Scientist: The target is a CheY-like receiver domain-containing protein from Sphingomonadales.

Target sequence: MHVLIIEDEPLIAMSIQDALEDAGATSFHIVENEADAVMSARDHRPGFITSDVQLKQGTGPAAVRTIRHELGEIPVIFVTATPERCIPCDPPGSVLAKPFANDDLGRAFREALAA

Starting minibinder sequence: QRLPPEDMEIFRRIHKRVQRRAIAEDVPDLPALFREMAEEVAREYGVSAARFEGFMQDVADFVREQVAAARR

The two are predicted to dock like this:
């Protein structure tokens, strides 16, 4: 499964990749901004997205809206320091707080795929 | 402060080893663990561990937060 990781902090992005690799994902692209996220999804449609909410350039929610509009439904986890602002998440997605344990992200990934 | 793409994969491997060890055991000196893992991984790739030394404290701080999250 190809995962798009929308995160502009390198250590967080690498931790996300490590956790999802351990949970069974096999292909990854890390992007740091909204425009690159949309271009990446067009080039290789992801089966799953993890996204920060705030980015230095653009937002994760805006990227997810554009991607889903163009490519259809894709499961999403929003990884955010302010999870209370995603109650409810718009666009819809699962939420994981930063800082996170890799096992918690792996579990959230498997749960989102099972839904 | 940014690593070239080829060094980013090596750095990811170093971070993963530090994190796994720190979750499995109580590690009082995370910077020292980073140096040990950096030497181990860099040797496997045939490069100098010195190129990763500048990230030691950032990784130690980040891993400390990850371990705290894992134990809640």
């Amino acid at each position: 499964m190809h995962v798009l990781i929308i995160e502009d902090e390198p250590l967080i992005a690498m931790s996300i990749q490590d956790a999802l690799e351990d949970a069974g994902a096999t292909s990854f692209h890390i992007v740091e901004n909204e425009a690159d996220a949309v271009m990446s999804a067009r080039d290789h449609r992801p089966g799953f997205i993890t996204s920060d909410v705030q980015l230095k350039q653009g937002t994760g929610p805006a990227a997810v809206r554009t991607i889903r509009h163009e490519l259809g439904e894709i499961p999403v986890i929003f990884v955010t320091a302010t999870p209370e602002r995603c109650i409810p998440c718009d666009p819809p997605g699962s939420v994981l707080a930063k800082p996170f344990a890799n096992d918690d992200l792996g579990r959230a990934f498997r749960e989102a795929l099972a839904a | 402060q940014r690593l070239p793409p080829e060094d980013m994969e090596i750095f990811r491997r170093i971070h993963k080893r530090v994190q796994r060890r720190a979750i499995a055991e109580d590690v009082p000196d995370l910077p020292a663990l980073f140096r040990e893992m950096a030497e181990e991984v860099a040797r496997e790739y045939g490069v100098s561990a010195a190129r990763f030394e500048g990230f030691m404290q950032d990784v130690a701080d980040f891993v400390r937060e990850q371990v705290a999250a894992a134990r809640r």

Colleague: Every structure here, and every gain, loss or unchanged result, is computed rather than measured.

Scientist: The first round changes the binder's third helix with Phe62→Gly + Gln66→Met. What happens?

Colleague: It ranks lower than the starting design, which stays as the template, our best design so far. Phe62 rests against target Leu11, Ile12 and Ser15, whereas glycine holds no lasting contact. Met66 gives up glutamine's hydrogen bond to target Ser15 and only grazes target Phe100, Ala101 and Asn102. Binder Gln19 picks up a bond to that serine, apparently too little compensation.

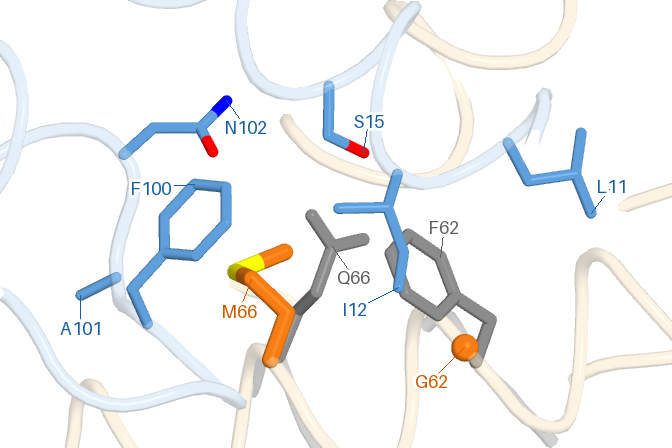
Phe62→Gly + Gln66→Met, with old side chains gray, new ones orange, and target Leu11, Ile12, Ser15, Phe100, Ala101 and Asn102 blue. Each close-up shows one of several predicted models, with close polar atoms joined by dashes; some don't hold up in repeat predictions, and the text doesn't count them.

Scientist: What about Gln19→Tyr, in the first helix?

Colleague: Predicted binding is much weaker. Gln19 hydrogen-bonds to target Asn102 in the template, while the tyrosine variant cannot be placed reliably on the target. A bulky, rigid ring may fit this polar spot poorly.

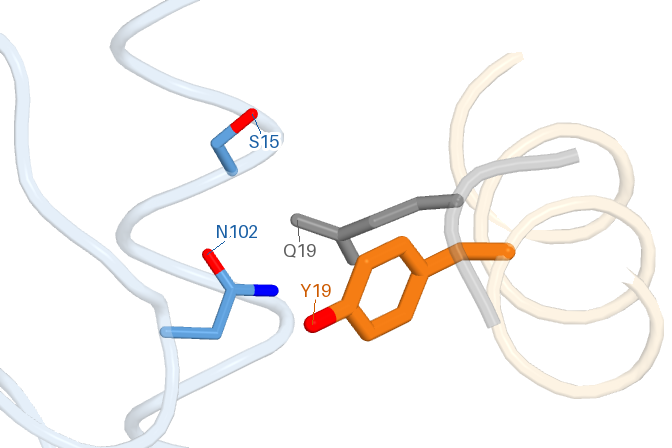
Gln19→Tyr beside target Ser15 and Asn102.

Scientist: How does Arg12→Asp + Gln66→Met fare?

Colleague: It ranks far lower, with no dependable binding arrangement. Arg12, in the first helix, lies against target Met14 and forms salt bridges with target Asp18 and Glu21. Aspartate would probably repel those acids, though the accompanying loss of Gln66 may contribute.

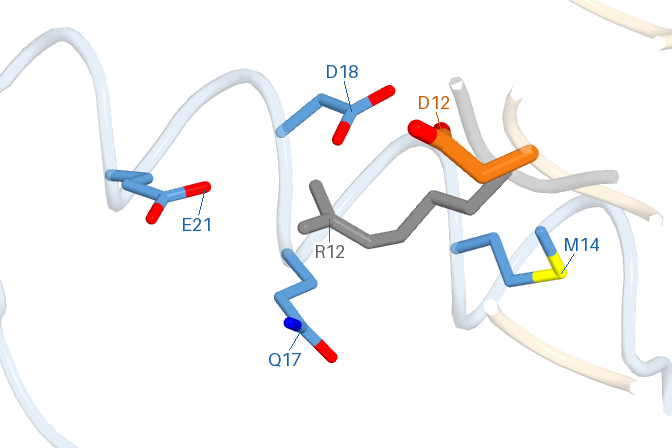
Arg12→Asp with target Met14, Gln17, Asp18 and Glu21.

Scientist: And His15→Leu, in the first helix?

Colleague: The modelled interface improves, and this becomes the template. His15 sits against target Ser15, whereas Leu15 meets target Met14, a plausible partner for a greasy side chain. Binder Gln19 switches its hydrogen bond from target Asn102 to Ser15, and binder Ala69 reaches target Pro99. The gain comes even though binder Lys16 loses its salt bridge to target Glu21 and binder Gln66 its bond to target Ser15.

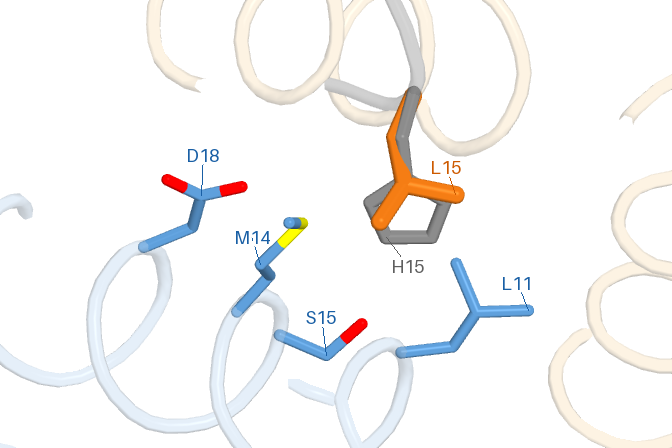
His15→Leu near target Leu11, Met14, Ser15 and Asp18.

Scientist: On that template, what does Leu15→Glu + Phe62→Gln do?

Colleague: The predicted effect is strongly negative, and the binder's placement becomes uncertain. Leu15 and Phe62 together cover target Leu11, Ile12 and Met14. A charge and an amide probably suit that hydrophobic patch poorly, but this round cannot separate their effects.

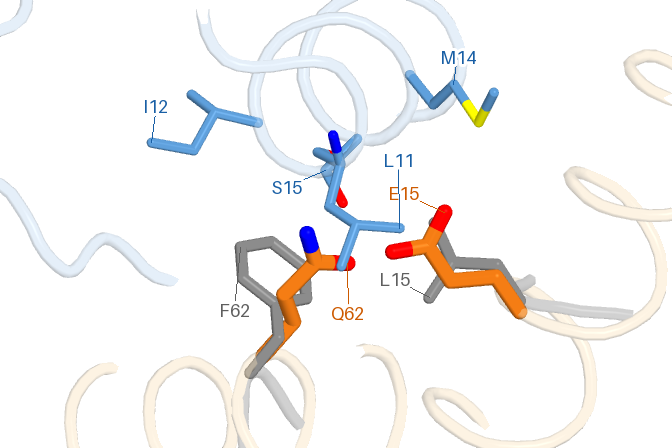
Leu15→Glu + Phe62→Gln overlaid on the template's pose, with target Leu11, Ile12, Met14 and Ser15.

Scientist: What comes of Phe11→Tyr + Phe62→Met?

Colleague: This variant ranks far lower and yields no trustworthy complex. Phe11, in the binder's first helix, contacts target Leu11 and Met14, and Phe62 shares that leucine. Tyrosine might push a hydroxyl into nonpolar surroundings just as methionine reshapes the neighbouring packing.

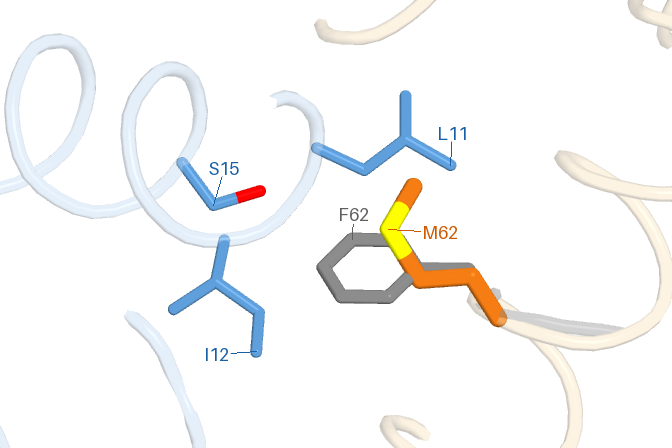
Phe62→Met overlaid on the template's pose, with target Leu11, Ile12 and Ser15.

Scientist: And Phe62→Met alone?

Colleague: Predicted binding is weaker. Methionine still touches target Leu11, Ile12 and Ser15, and binder Gln66 recovers its bond to that serine. However, packing is lost between binder Leu15 and target Met14, and between binder Arg12 and target Asp18. A flexible chain may support its neighbours less well than a ring. The drop is smaller than with the pair, suggesting that Tyr11 adds harm there.

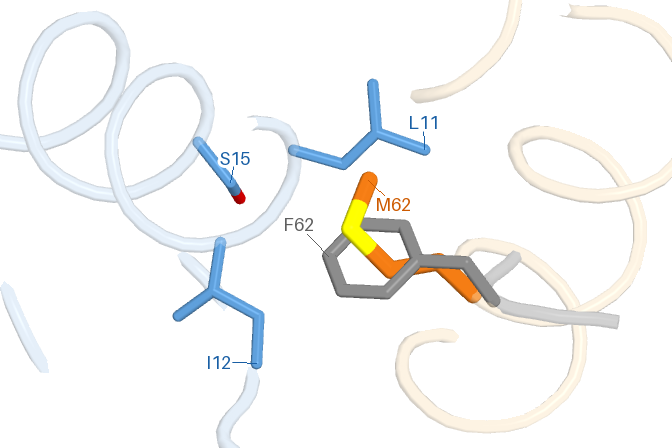
Phe62→Met against target Leu11, Ile12 and Ser15.

Scientist: What does Leu15→Glu do by itself?

Colleague: The modelled interface deteriorates sharply, leaving the binding position unresolved. Leucine's nonpolar contact with target Met14 is probably hard to replace with a carboxylate, which is costly to bury and may also be repelled by target Asp18.

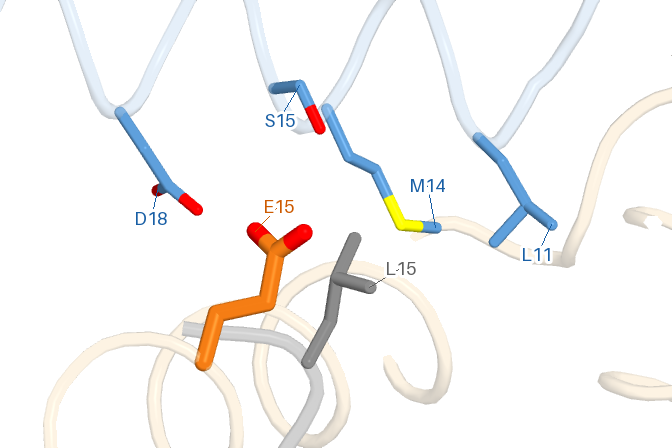
Leu15→Glu overlaid on the template's pose, with target Leu11, Met14, Ser15 and Asp18.

Scientist: How about Phe11→Leu?

Colleague: It ranks far below the template. Phenylalanine spans target Leu11 and Met14, and the smaller leucine may leave that space underfilled in this design. With no reliable structure for the variant, that remains a guess.

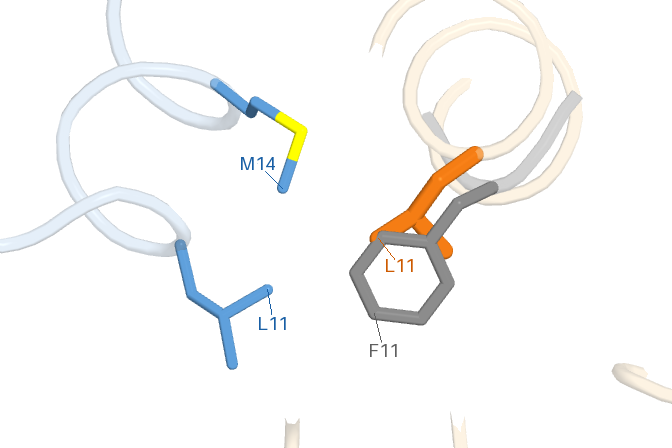
Phe11→Leu with target Leu11 and Met14.

Scientist: What follows from Leu15→Gln + Lys16→His, adjacent in the first helix?

Colleague: Predicted binding is far weaker, and no convincing arrangement emerges. Glutamine puts a polar group where leucine meets target Met14. Histidine, shorter and mostly uncharged, is unlikely to reproduce lysine's packing against target Asp18 and salt bridge to target Asp22. Either mutation could be responsible.

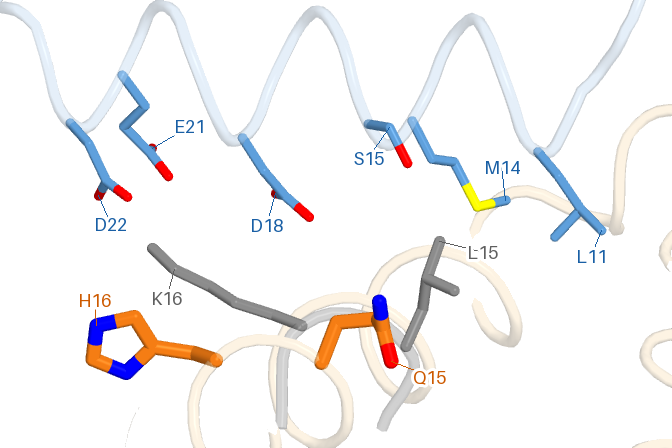
Leu15→Gln + Lys16→His overlaid on the template's pose, with target Met14, Asp18, Glu21 and Asp22.

Scientist: What is the effect of Arg12→Thr?

Colleague: The predicted effect is strongly negative, with the binder's position in doubt. Threonine has neither the reach nor the charge for arginine's salt bridges to target Asp18 and Glu21. Removing arginine thus seems costly even without introducing an opposing charge.

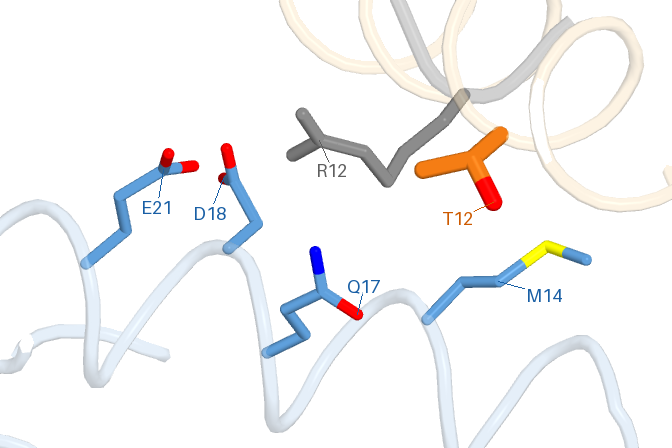
Arg12→Thr near target Met14, Gln17, Asp18 and Glu21.

Scientist: Where does Phe62→Tyr rank?

Colleague: Lower, and the binder sits differently on the target. Tyr62 contacts target Met14 in place of Leu11, Ile12 and Ser15. The added hydroxyl may be hard to accommodate where the phenylalanine ring lies.

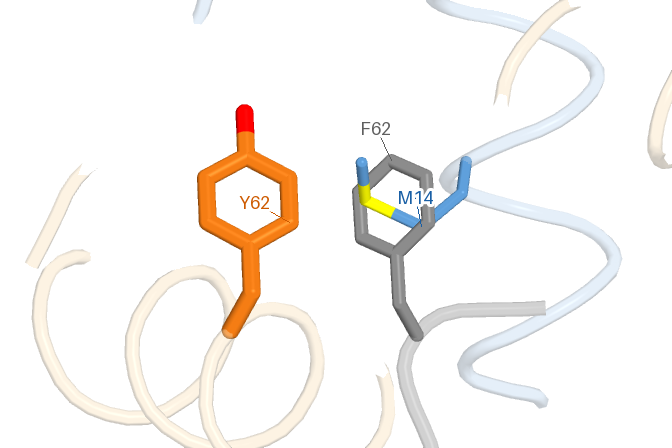
Phe62→Tyr with target Met14, the template overlaid on the variant's pose.

Scientist: And Ala69→Leu, near the end of the third helix?

Colleague: Predicted binding is essentially unchanged, so the template keeps alanine. Leucine extends the contact with target Pro99 and Phe100 to Ala101. Binder Lys16 regains its salt bridge to target Glu21, while binder Arg12 loses packing against target Asp18. This target loop seems to accept extra bulk without rewarding it.

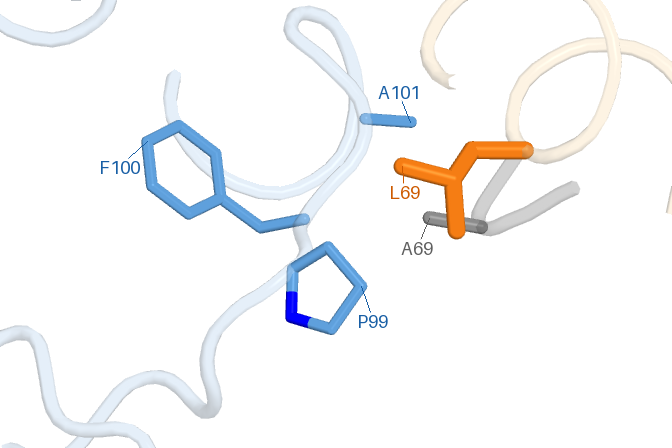
Ala69→Leu beside target Pro99, Phe100 and Ala101.

Scientist: What happens with Gln19→Arg + Phe62→His?

Colleague: It ranks far higher, and both mutations join Leu15 in the template. Where Gln19 bonds to target Ser15, Arg19 lies against target Asp18 and Asn102 and forms a salt bridge with the aspartate. His62 keeps a ring against target Leu11 and Ile12, adding hydrogen bonds to that leucine's backbone and to target Ser15. Binder Lys16 also regains target Glu21, and binder Gln66 regains target Ser15, while binder Ala69 leaves target Pro99. Added charge pairing and a ring that can hydrogen-bond both plausibly help, but neither is isolated.

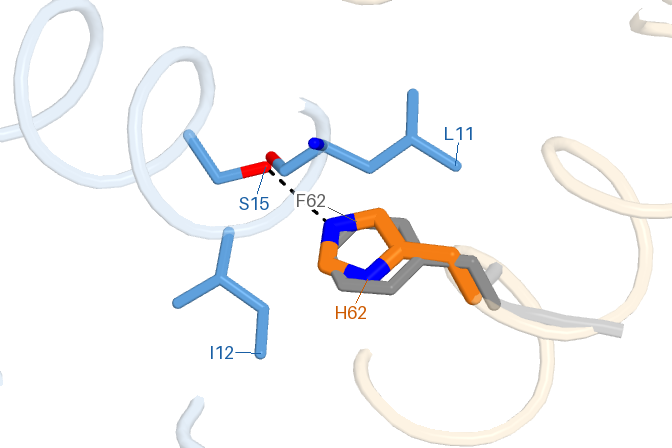
Phe62→His with target Leu11, Ile12 and Ser15.

Scientist: How does Phe11→Leu fare on this template?

Colleague: Predicted binding is stronger, and the mutation is carried forward. The binder's new Leu11 keeps contact with target Met14 but no longer reaches target Leu11, so its contacts do not explain the gain. The same mutation ranks far lower before Arg19 and His62 are present. Perhaps they anchor the binder well enough to make the large ring dispensable.

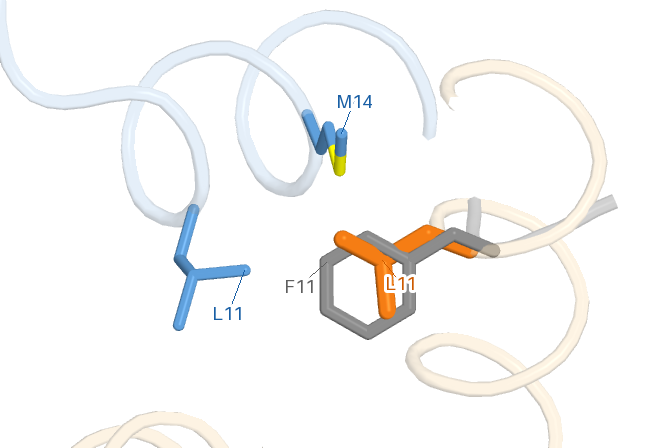
Phe11→Leu beside target Leu11 and Met14.

Scientist: What about Arg19→Lys?

Colleague: The modelled interface deteriorates. Lysine hydrogen-bonds to target Ser15 and Asn102 but lacks arginine's salt bridge to target Asp18. Binder Arg20 loses its bridge to target Asp22, and binder Gln66 its bonds to target Ser15 and Asn102. Binder His62 and Arg72 gain bonds to the target backbone without making up the difference. Arginine's reach and broad tip appear to matter beyond its charge.

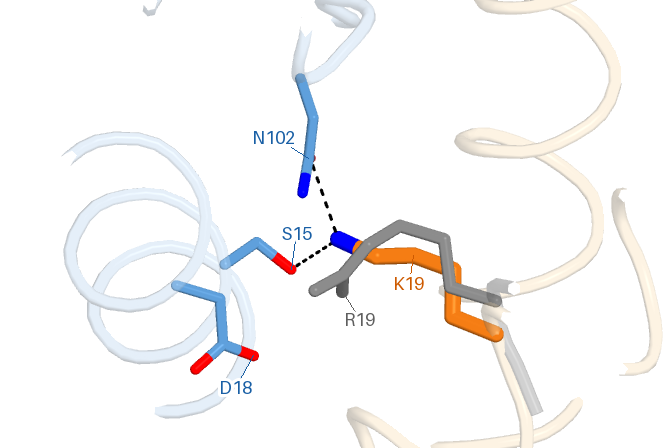
Arg19→Lys among target Ser15, Asp18 and Asn102.

Scientist: And Leu15→Ile?

Colleague: That ranks lower. Leucine rests on target Met14, while isoleucine only brushes target Leu11 and Met14, although binder His62 gains a bond to the backbone of target Leu11. Branching closer to the helix probably puts the same nonpolar bulk in a less useful place.

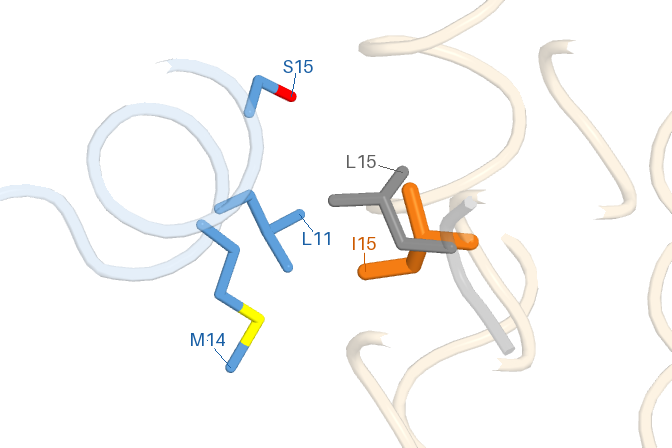
Leu15→Ile near target Leu11, Met14 and Ser15.

Scientist: What does Leu15→Asn + Arg19→His give?

Colleague: The predicted effect is negative. Asn15 trades packing against target Met14 for a hydrogen bond to target Ser15. His19 still touches target Asn102 but lacks arginine's links to target Ser15 and Asp18, and binder Gln66 loses its bond to the backbone of target Phe100. Lost packing and lost charge pairing could both contribute.

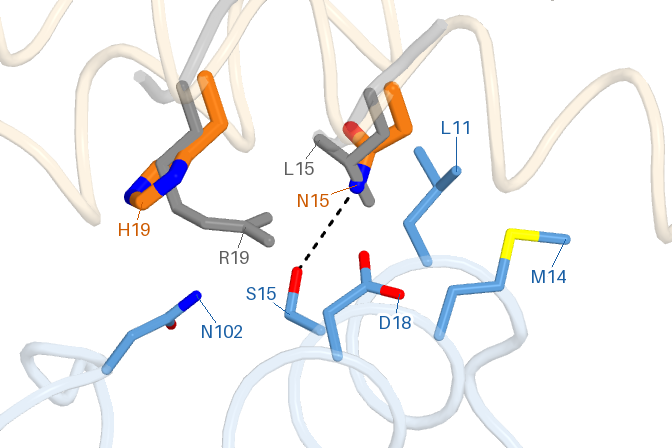
Leu15→Asn + Arg19→His with target Leu11, Met14, Ser15, Asp18 and Asn102.

Scientist: How does Arg12→Asn + Lys16→Asn turn out?

Colleague: Predicted binding is much weaker, and the complex cannot be modelled with confidence. In the template, Arg12 and Lys16 between them form salt bridges to target Asp18, Glu21 and Asp22. Short, neutral amides probably cannot hold that acidic stretch.

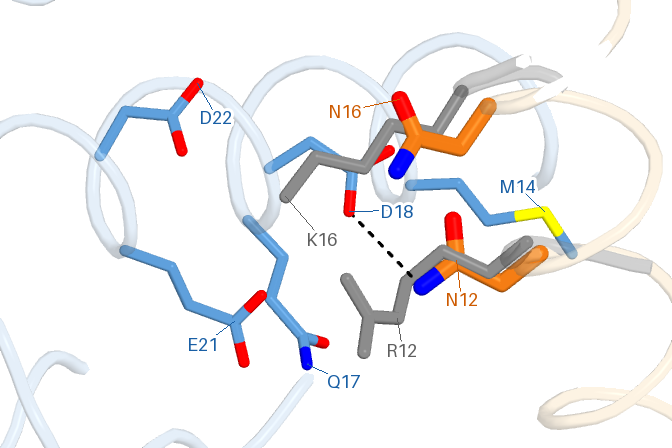
Arg12→Asn + Lys16→Asn with target Met14, Gln17, Asp18, Glu21 and Asp22.

Scientist: Which design is best overall?

Colleague: The one carrying Phe11→Leu + His15→Leu + Gln19→Arg + Phe62→His. It ranks far higher than the start, and its interface is predicted with confidence.

Its sequence is: QRLPPEDMEILRRILKRVRRRAIAEDVPDLPALFREMAEEVAREYGVSAARFEGFMQDVADHVREQVAAARR

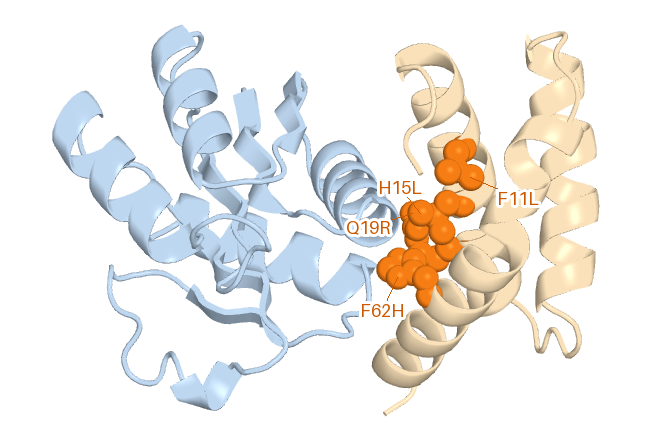
The whole final complex, with the target pale blue, the binder pale orange and side chains that differ from the start as orange spheres.

Scientist: So what does this target want from a binder?

Colleague: The predictions favor long, positive side chains along the binder's first helix. Arg12, Lys16, Arg19 and Arg20 pair with the target's acidic Asp18, Glu21 and Asp22, and arginine is preferred over lysine at position 19. Alongside them, binder Met8, Leu11 and Leu15 form a nonpolar cluster around target Met14. Leucine at position 11 is favored only in the design that has Arg19 and His62, so a mutation can deserve another look once the interface changes.

On the third helix, the favored design places Val59 and His62 against target Leu11, with the histidine also touching target Ile12 and bonding to target Ser15. Binder Gln66 bonds to target Ser15, Asn102 and the Phe100 backbone, while alanine suffices at binder position 69.

The predictions argue against short neutral or acidic residues at binder position 12, glutamate or isoleucine at 15, tyrosine at 19, and methionine or tyrosine at 62. Amides at 15 and glycine or glutamine at 62 also look unfavorable, though they appear only alongside other mutations.